# Tuning a nanobody against a Hyphomicrobiales response regulator

The target is a Hyphomicrobiales response regulator, from a family with a CheY-like receiver domain and a winged-helix DNA-binding domain.

Target sequence, possibly a single domain: MNTMPLNGLHVLVLEDEFLIAMDVEDLCREQGAASVSIVRNFNDLRAFADVRIDAAVLDVMLSGTPTFDFAKELREQNVPFVFATGHADDAQMFSEFSGVEVVGKPFAGPDLIRALEAAIASSRDIRLHSSP

Starting nanobody, numbered sequentially along the chain: QVQLVESGGGLVQAGDSLTLSCAASGRLDSRYIVGWFRQHPGKEREFVASINWRDGRTYYADSVKGRFTISRDDVKNMVYLQMNSLKPEDTAVYYCAALRRASSYSYEPPSYYWGQGTQVTVSS

Every structure and binding outcome here is a computational prediction, not a measurement.

## Round 1: S103L

S103L improves predicted affinity for the target. Serine and leucine at this CDR3 position both only graze the target's L27, E30, G109 and P110. Elsewhere, binder I33 gains contact with target D23, while binder Y105 loses its hydrogen bond to target Q31. Leucine may suit the partly nonpolar surroundings, but the contacts offer no clear explanation. This design becomes the template.

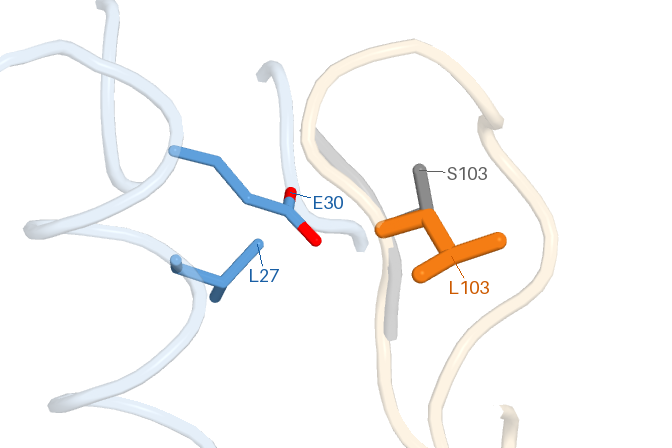
S103L near target L27 and E30, with the old side chain in gray, the new one in orange and target residues in blue. Here and below, any dashes link polar atoms that lie close in one sampled model; a bond that most other predictions lack is treated as absent in the text.

## Round 2: S50T+L103W

Per the model, S50T+L103W probably lowers affinity. Threonine in CDR2 skims the target's F18, L19 and M22 as serine did, and tryptophan's large ring adds no contact beyond leucine's. Binder I33 also slips off target D23. Neither substitution can be singled out, and the template stays.

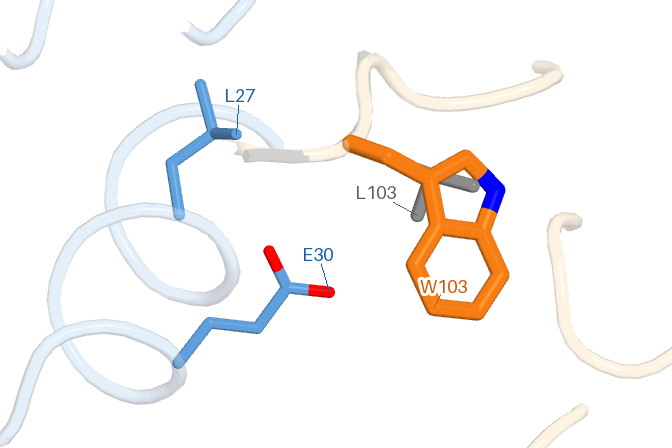
L103W beside target L27 and E30.

## Round 3: S106D

Under S106D, predicted binding is worse. Both side chains at this CDR3 position only brush the target's A108, G109 and P110. The new negative charge may be unwelcome near target D111, though the contacts don't show a cause. Serine stays.

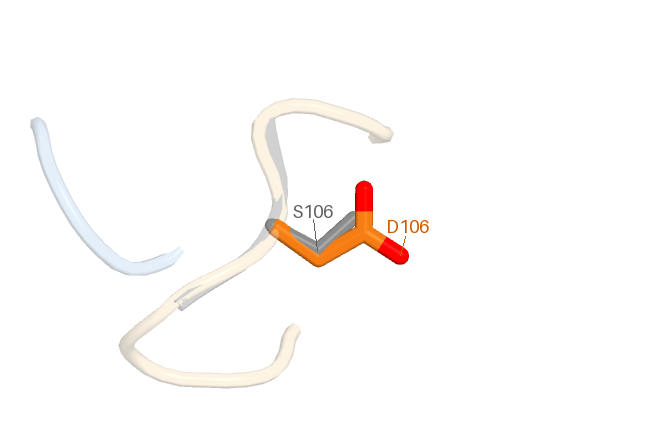
S106D, with no target residue close enough to be drawn.

## Round 4: P109L

P109L is expected to strengthen the complex. Proline at this CDR3 position rested against the target's P106, whereas leucine extends along the same loop to F107 and A108 too. Covering more of this nonpolar stretch likely accounts for the gain, and L109 joins the template.

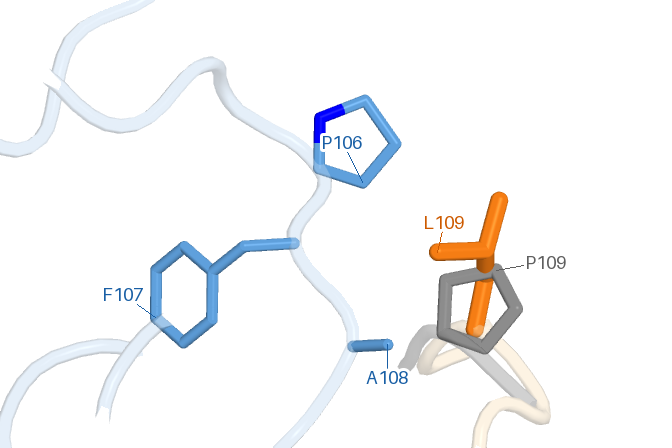
P109L against target P106, F107 and A108.

## Round 5: V34A+L109P

V34A+L109P sharply weakens predicted affinity. In CDR1, alanine loses valine's faint contact with target L19. The restored proline gives up leucine's hold on the target's P106, F107 and A108, keeping no stable contact. That fits round 4, but V34A may share the blame. Both are discarded.

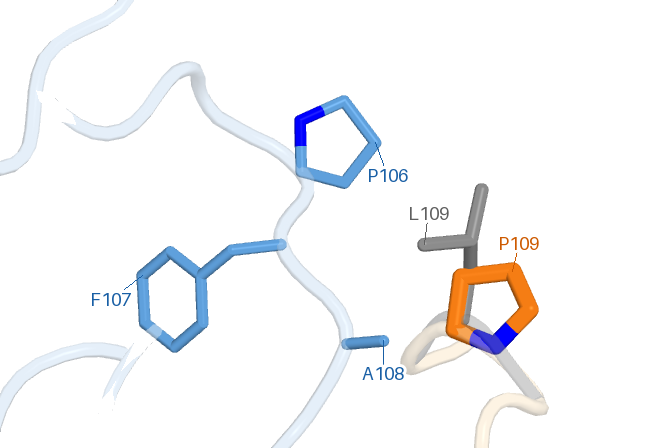
L109P beside target P106, F107 and A108.

## Round 6: S50D

According to the model, S50D probably lowers affinity a great deal. Serine sat lightly by the target's F18, L19 and M22, while aspartate presses against M22 and the interface rearranges. Binder F37, A97 and L99 gain nonpolar contacts, but binder R57 loses its salt bridge to target E25, and binder I33 and Y59 lose contacts too. Burying a charge against this greasy patch is a plausible cost. The template keeps serine.

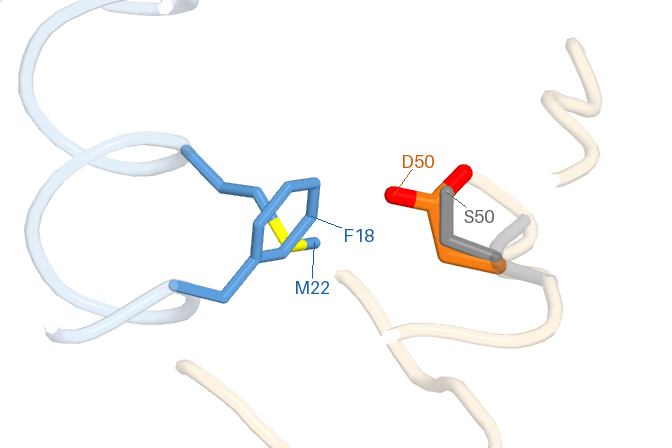
S50D near target F18 and M22, with the old binder laid onto the new pose.

## Round 7: L99K

With L99K, modelled binding is worse. Leucine in CDR3 lay against the target's L19 and D23. Lysine keeps both, reaches I20 and forms a salt bridge with D23. Binder R54 and A102 also find new partners, but binder R101 loses packing against target D23 and D26, and A102 leaves target L27. The salt bridge may not repay the cost of moving a charge out of water. Leucine stays.

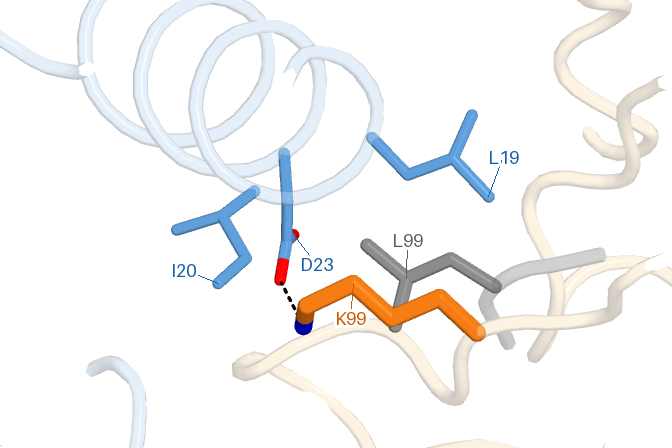
L99K among target L19, I20 and D23.

## Round 8: R57K

R57K is expected to leave the complex about as stable as before. Arginine in CDR2 formed salt bridges with the target's E25 and D26, while lysine keeps only the one to E25. Both sit near the like charge of target R29. The bridge to D26 seems dispensable, but with no gain, the template keeps arginine.

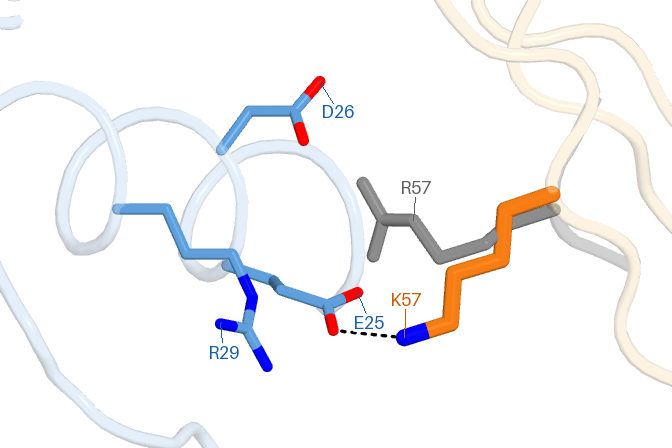
R57K near target E25, D26 and R29.

## Round 9: N52H

N52H leaves predicted affinity roughly as is. Histidine preserves this CDR2 position's hydrogen bond to target D26 and adds contact with M22, while small gains and losses elsewhere may cancel out. Either hydrogen-bond donor appears to serve, and asparagine stays.

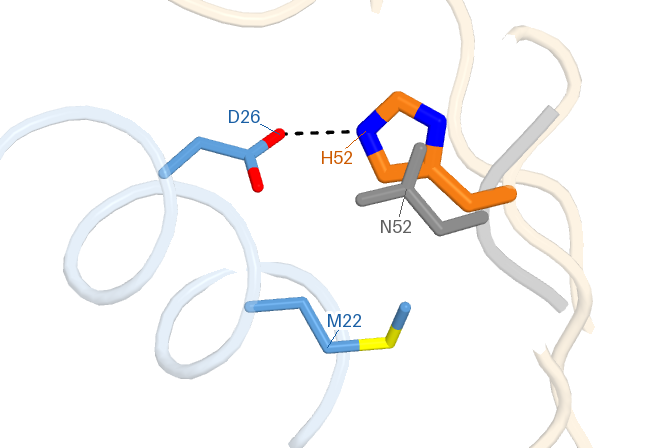
N52H beside target M22 and D26.

## Round 10: L103Q

The model suggests L103Q lowers affinity. Glutamine makes the same glancing contacts as leucine with the target's L27, E30, G109 and P110, and binder Y112 loses its packing against target E17. Together with round 1, this hints that a midsized nonpolar side chain suits the site better than a polar one, although the local contacts don't distinguish them. Leucine remains.

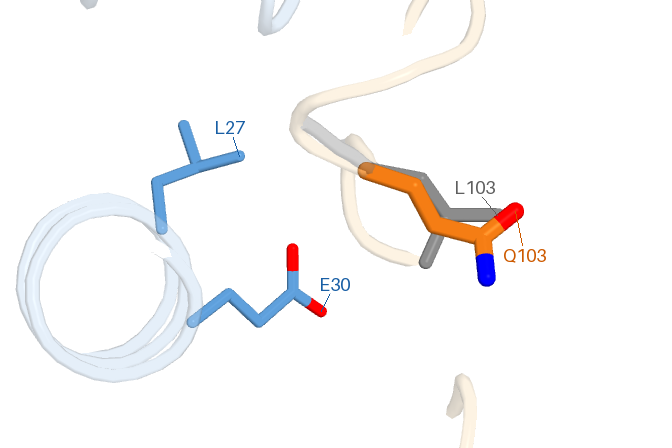
L103Q near target L27 and E30.

## Round 11: W53L+A102M

Under W53L+A102M, predicted binding is better. Neither residue at CDR2 position 53 touches the target consistently. In CDR3, alanine contacted target L27 and made a backbone hydrogen bond to D23. Methionine keeps both and nestles against the target's D23, V24, F107 and G109.

Some contacts elsewhere disappear, including a salt bridge from binder R101 to target E30. Filling a largely nonpolar pocket is an appealing explanation, but W53L could contribute too. Both substitutions enter the template.

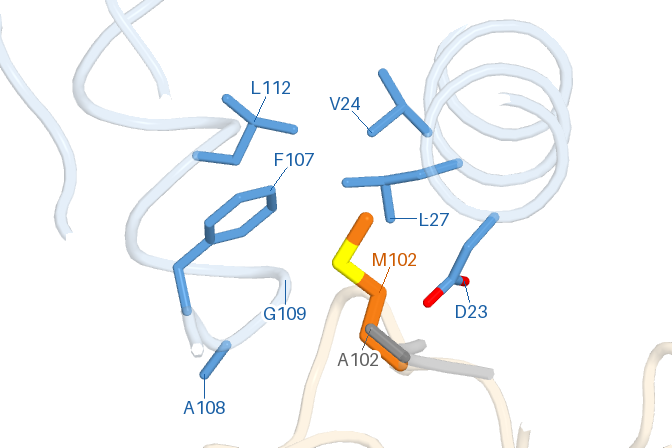
A102M among target D23, V24, L27, F107, A108, G109 and L112.

## Round 12: Y107H

Y107H is expected to leave the complex essentially unchanged. Tyrosine in CDR3 lay across the target's A108, P110 and D111 and hydrogen-bonded to R114. The smaller histidine retains only A108 and P110, suggesting that a ring over those residues is enough. The template keeps tyrosine.

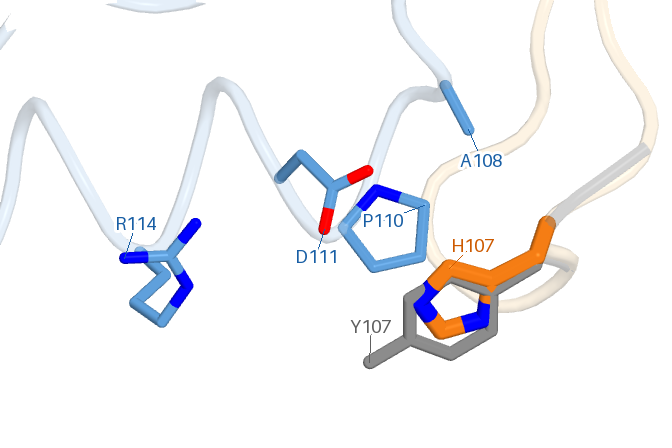
Y107H near target A108, P110, D111 and R114.

## Round 13: P110L

P110L greatly weakens predicted affinity. The binder's P110 made only fleeting contact with the target's D23 and F107, yet with leucine the model cannot place the binder reliably. Proline restricts the backbone, so it may hold CDR3 in a shape its neighbors need. It stays.

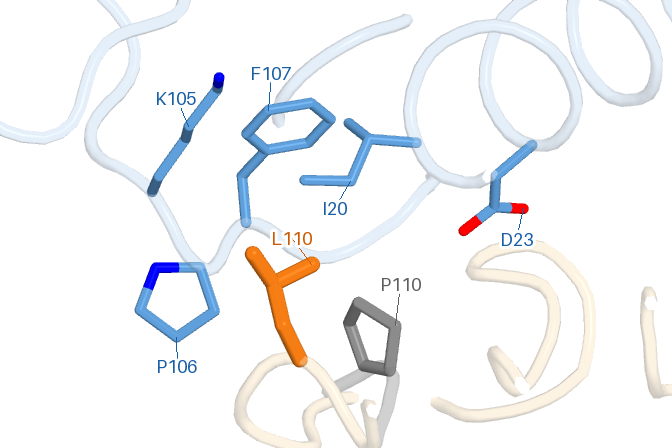
P110L laid onto the earlier design's pose, near target I20, D23, K105, P106 and F107.

## Round 14: Y59I+M102Y

Per the model, Y59I+M102Y probably causes a large drop in affinity. Isoleucine in CDR2 still meets the target's F18 and M22 but loses tyrosine's packing and hydrogen bond with E25. Tyrosine at binder position 102 makes no lasting contact, forfeiting both the pocket and the backbone hydrogen bond to target D23. Its rigid ring may not fit there, but either substitution could be responsible. Neither is kept.

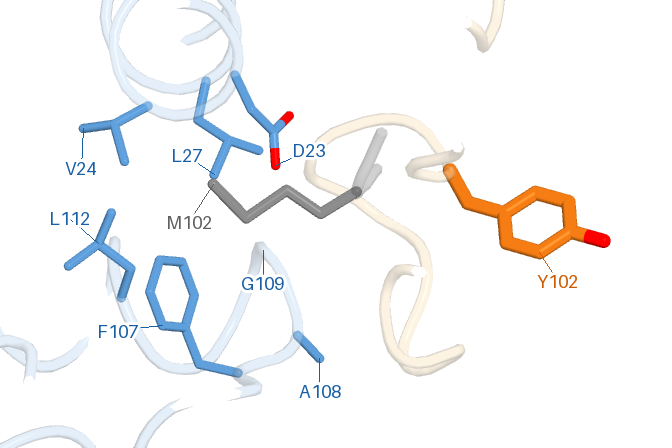
M102Y beside target D23, V24, L27, F107, A108, G109 and L112.

## Round 15: R54N+M102S

With R54N+M102S, modelled binding is about the same. Asparagine in CDR2 loses arginine's salt bridge to target D26. Serine gives up most of methionine's packing, but keeps contact with target L27 and the backbone hydrogen bond to D23, and adds another hydrogen bond to D23.

Binder R101 regains its salt bridge to target E30, and binder S104 engages target E30 and Q31. These polar gains may offset the losses, so filling the pocket does not look essential. The template is unchanged.

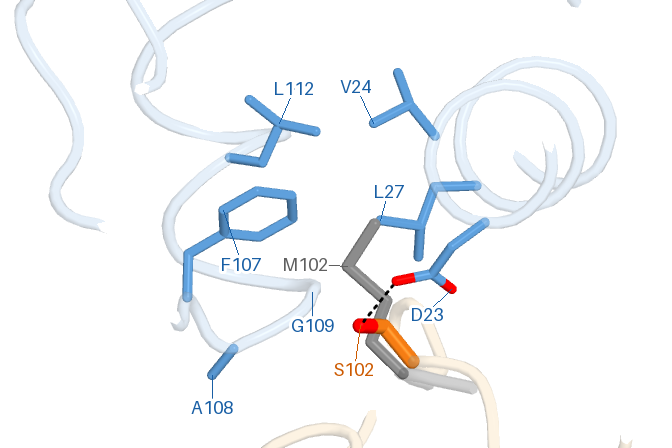
M102S among target D23, V24, L27, F107, A108, G109 and L112.

## What this target wants

The best design comes from round 11 and carries W53L+A102M+S103L+P109L. It has a confidently modelled interface and is predicted to bind far better than the starting nanobody.

Final sequence: QVQLVESGGGLVQAGDSLTLSCAASGRLDSRYIVGWFRQHPGKEREFVASINLRDGRTYYADSVKGRFTISRDDVKNMVYLQMNSLKPEDTAVYYCAALRRMLSYSYELPSYYWGQGTQVTVSS

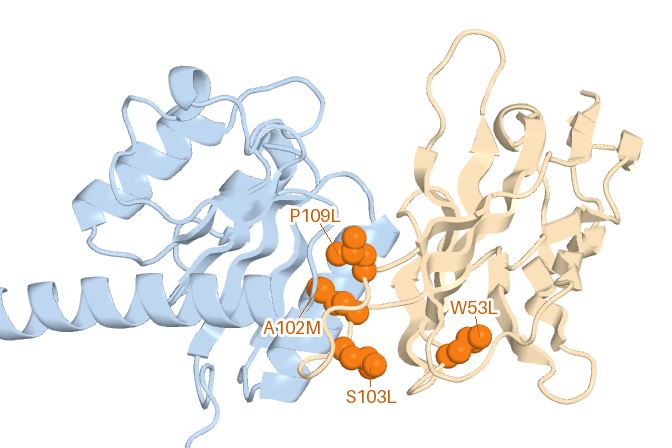
The final complex, with the target in pale blue, the binder in pale orange and side chains that differ from the start as orange spheres.

The predictions favor nonpolar cover for the target's F18, L19 and M22, supplied by binder I33, F37, F47, Y59 and L99, with a small, uncharged S50 alongside. They also favor binder L109 over proline against the target's P106–A108 loop, and leucine over serine or glutamine at binder position 103.

The target's acidic residues take polar partners: binder N52, R54 and R101 meet D26, Y59 meets E25, and Y112 meets E17. Histidine can stand in at binder position 52 or 107, and lysine at 57. At binder position 102, the better-faring designs keep the backbone hydrogen bond to target D23, with either methionine's packing or serine's extra hydrogen bond.

The predictions argue against aspartate at binder position 50 or 106, lysine at 99 and leucine in place of the binder's P110. Bulky aromatics at 102 and 103 also look risky, though each was tried only alongside another substitution.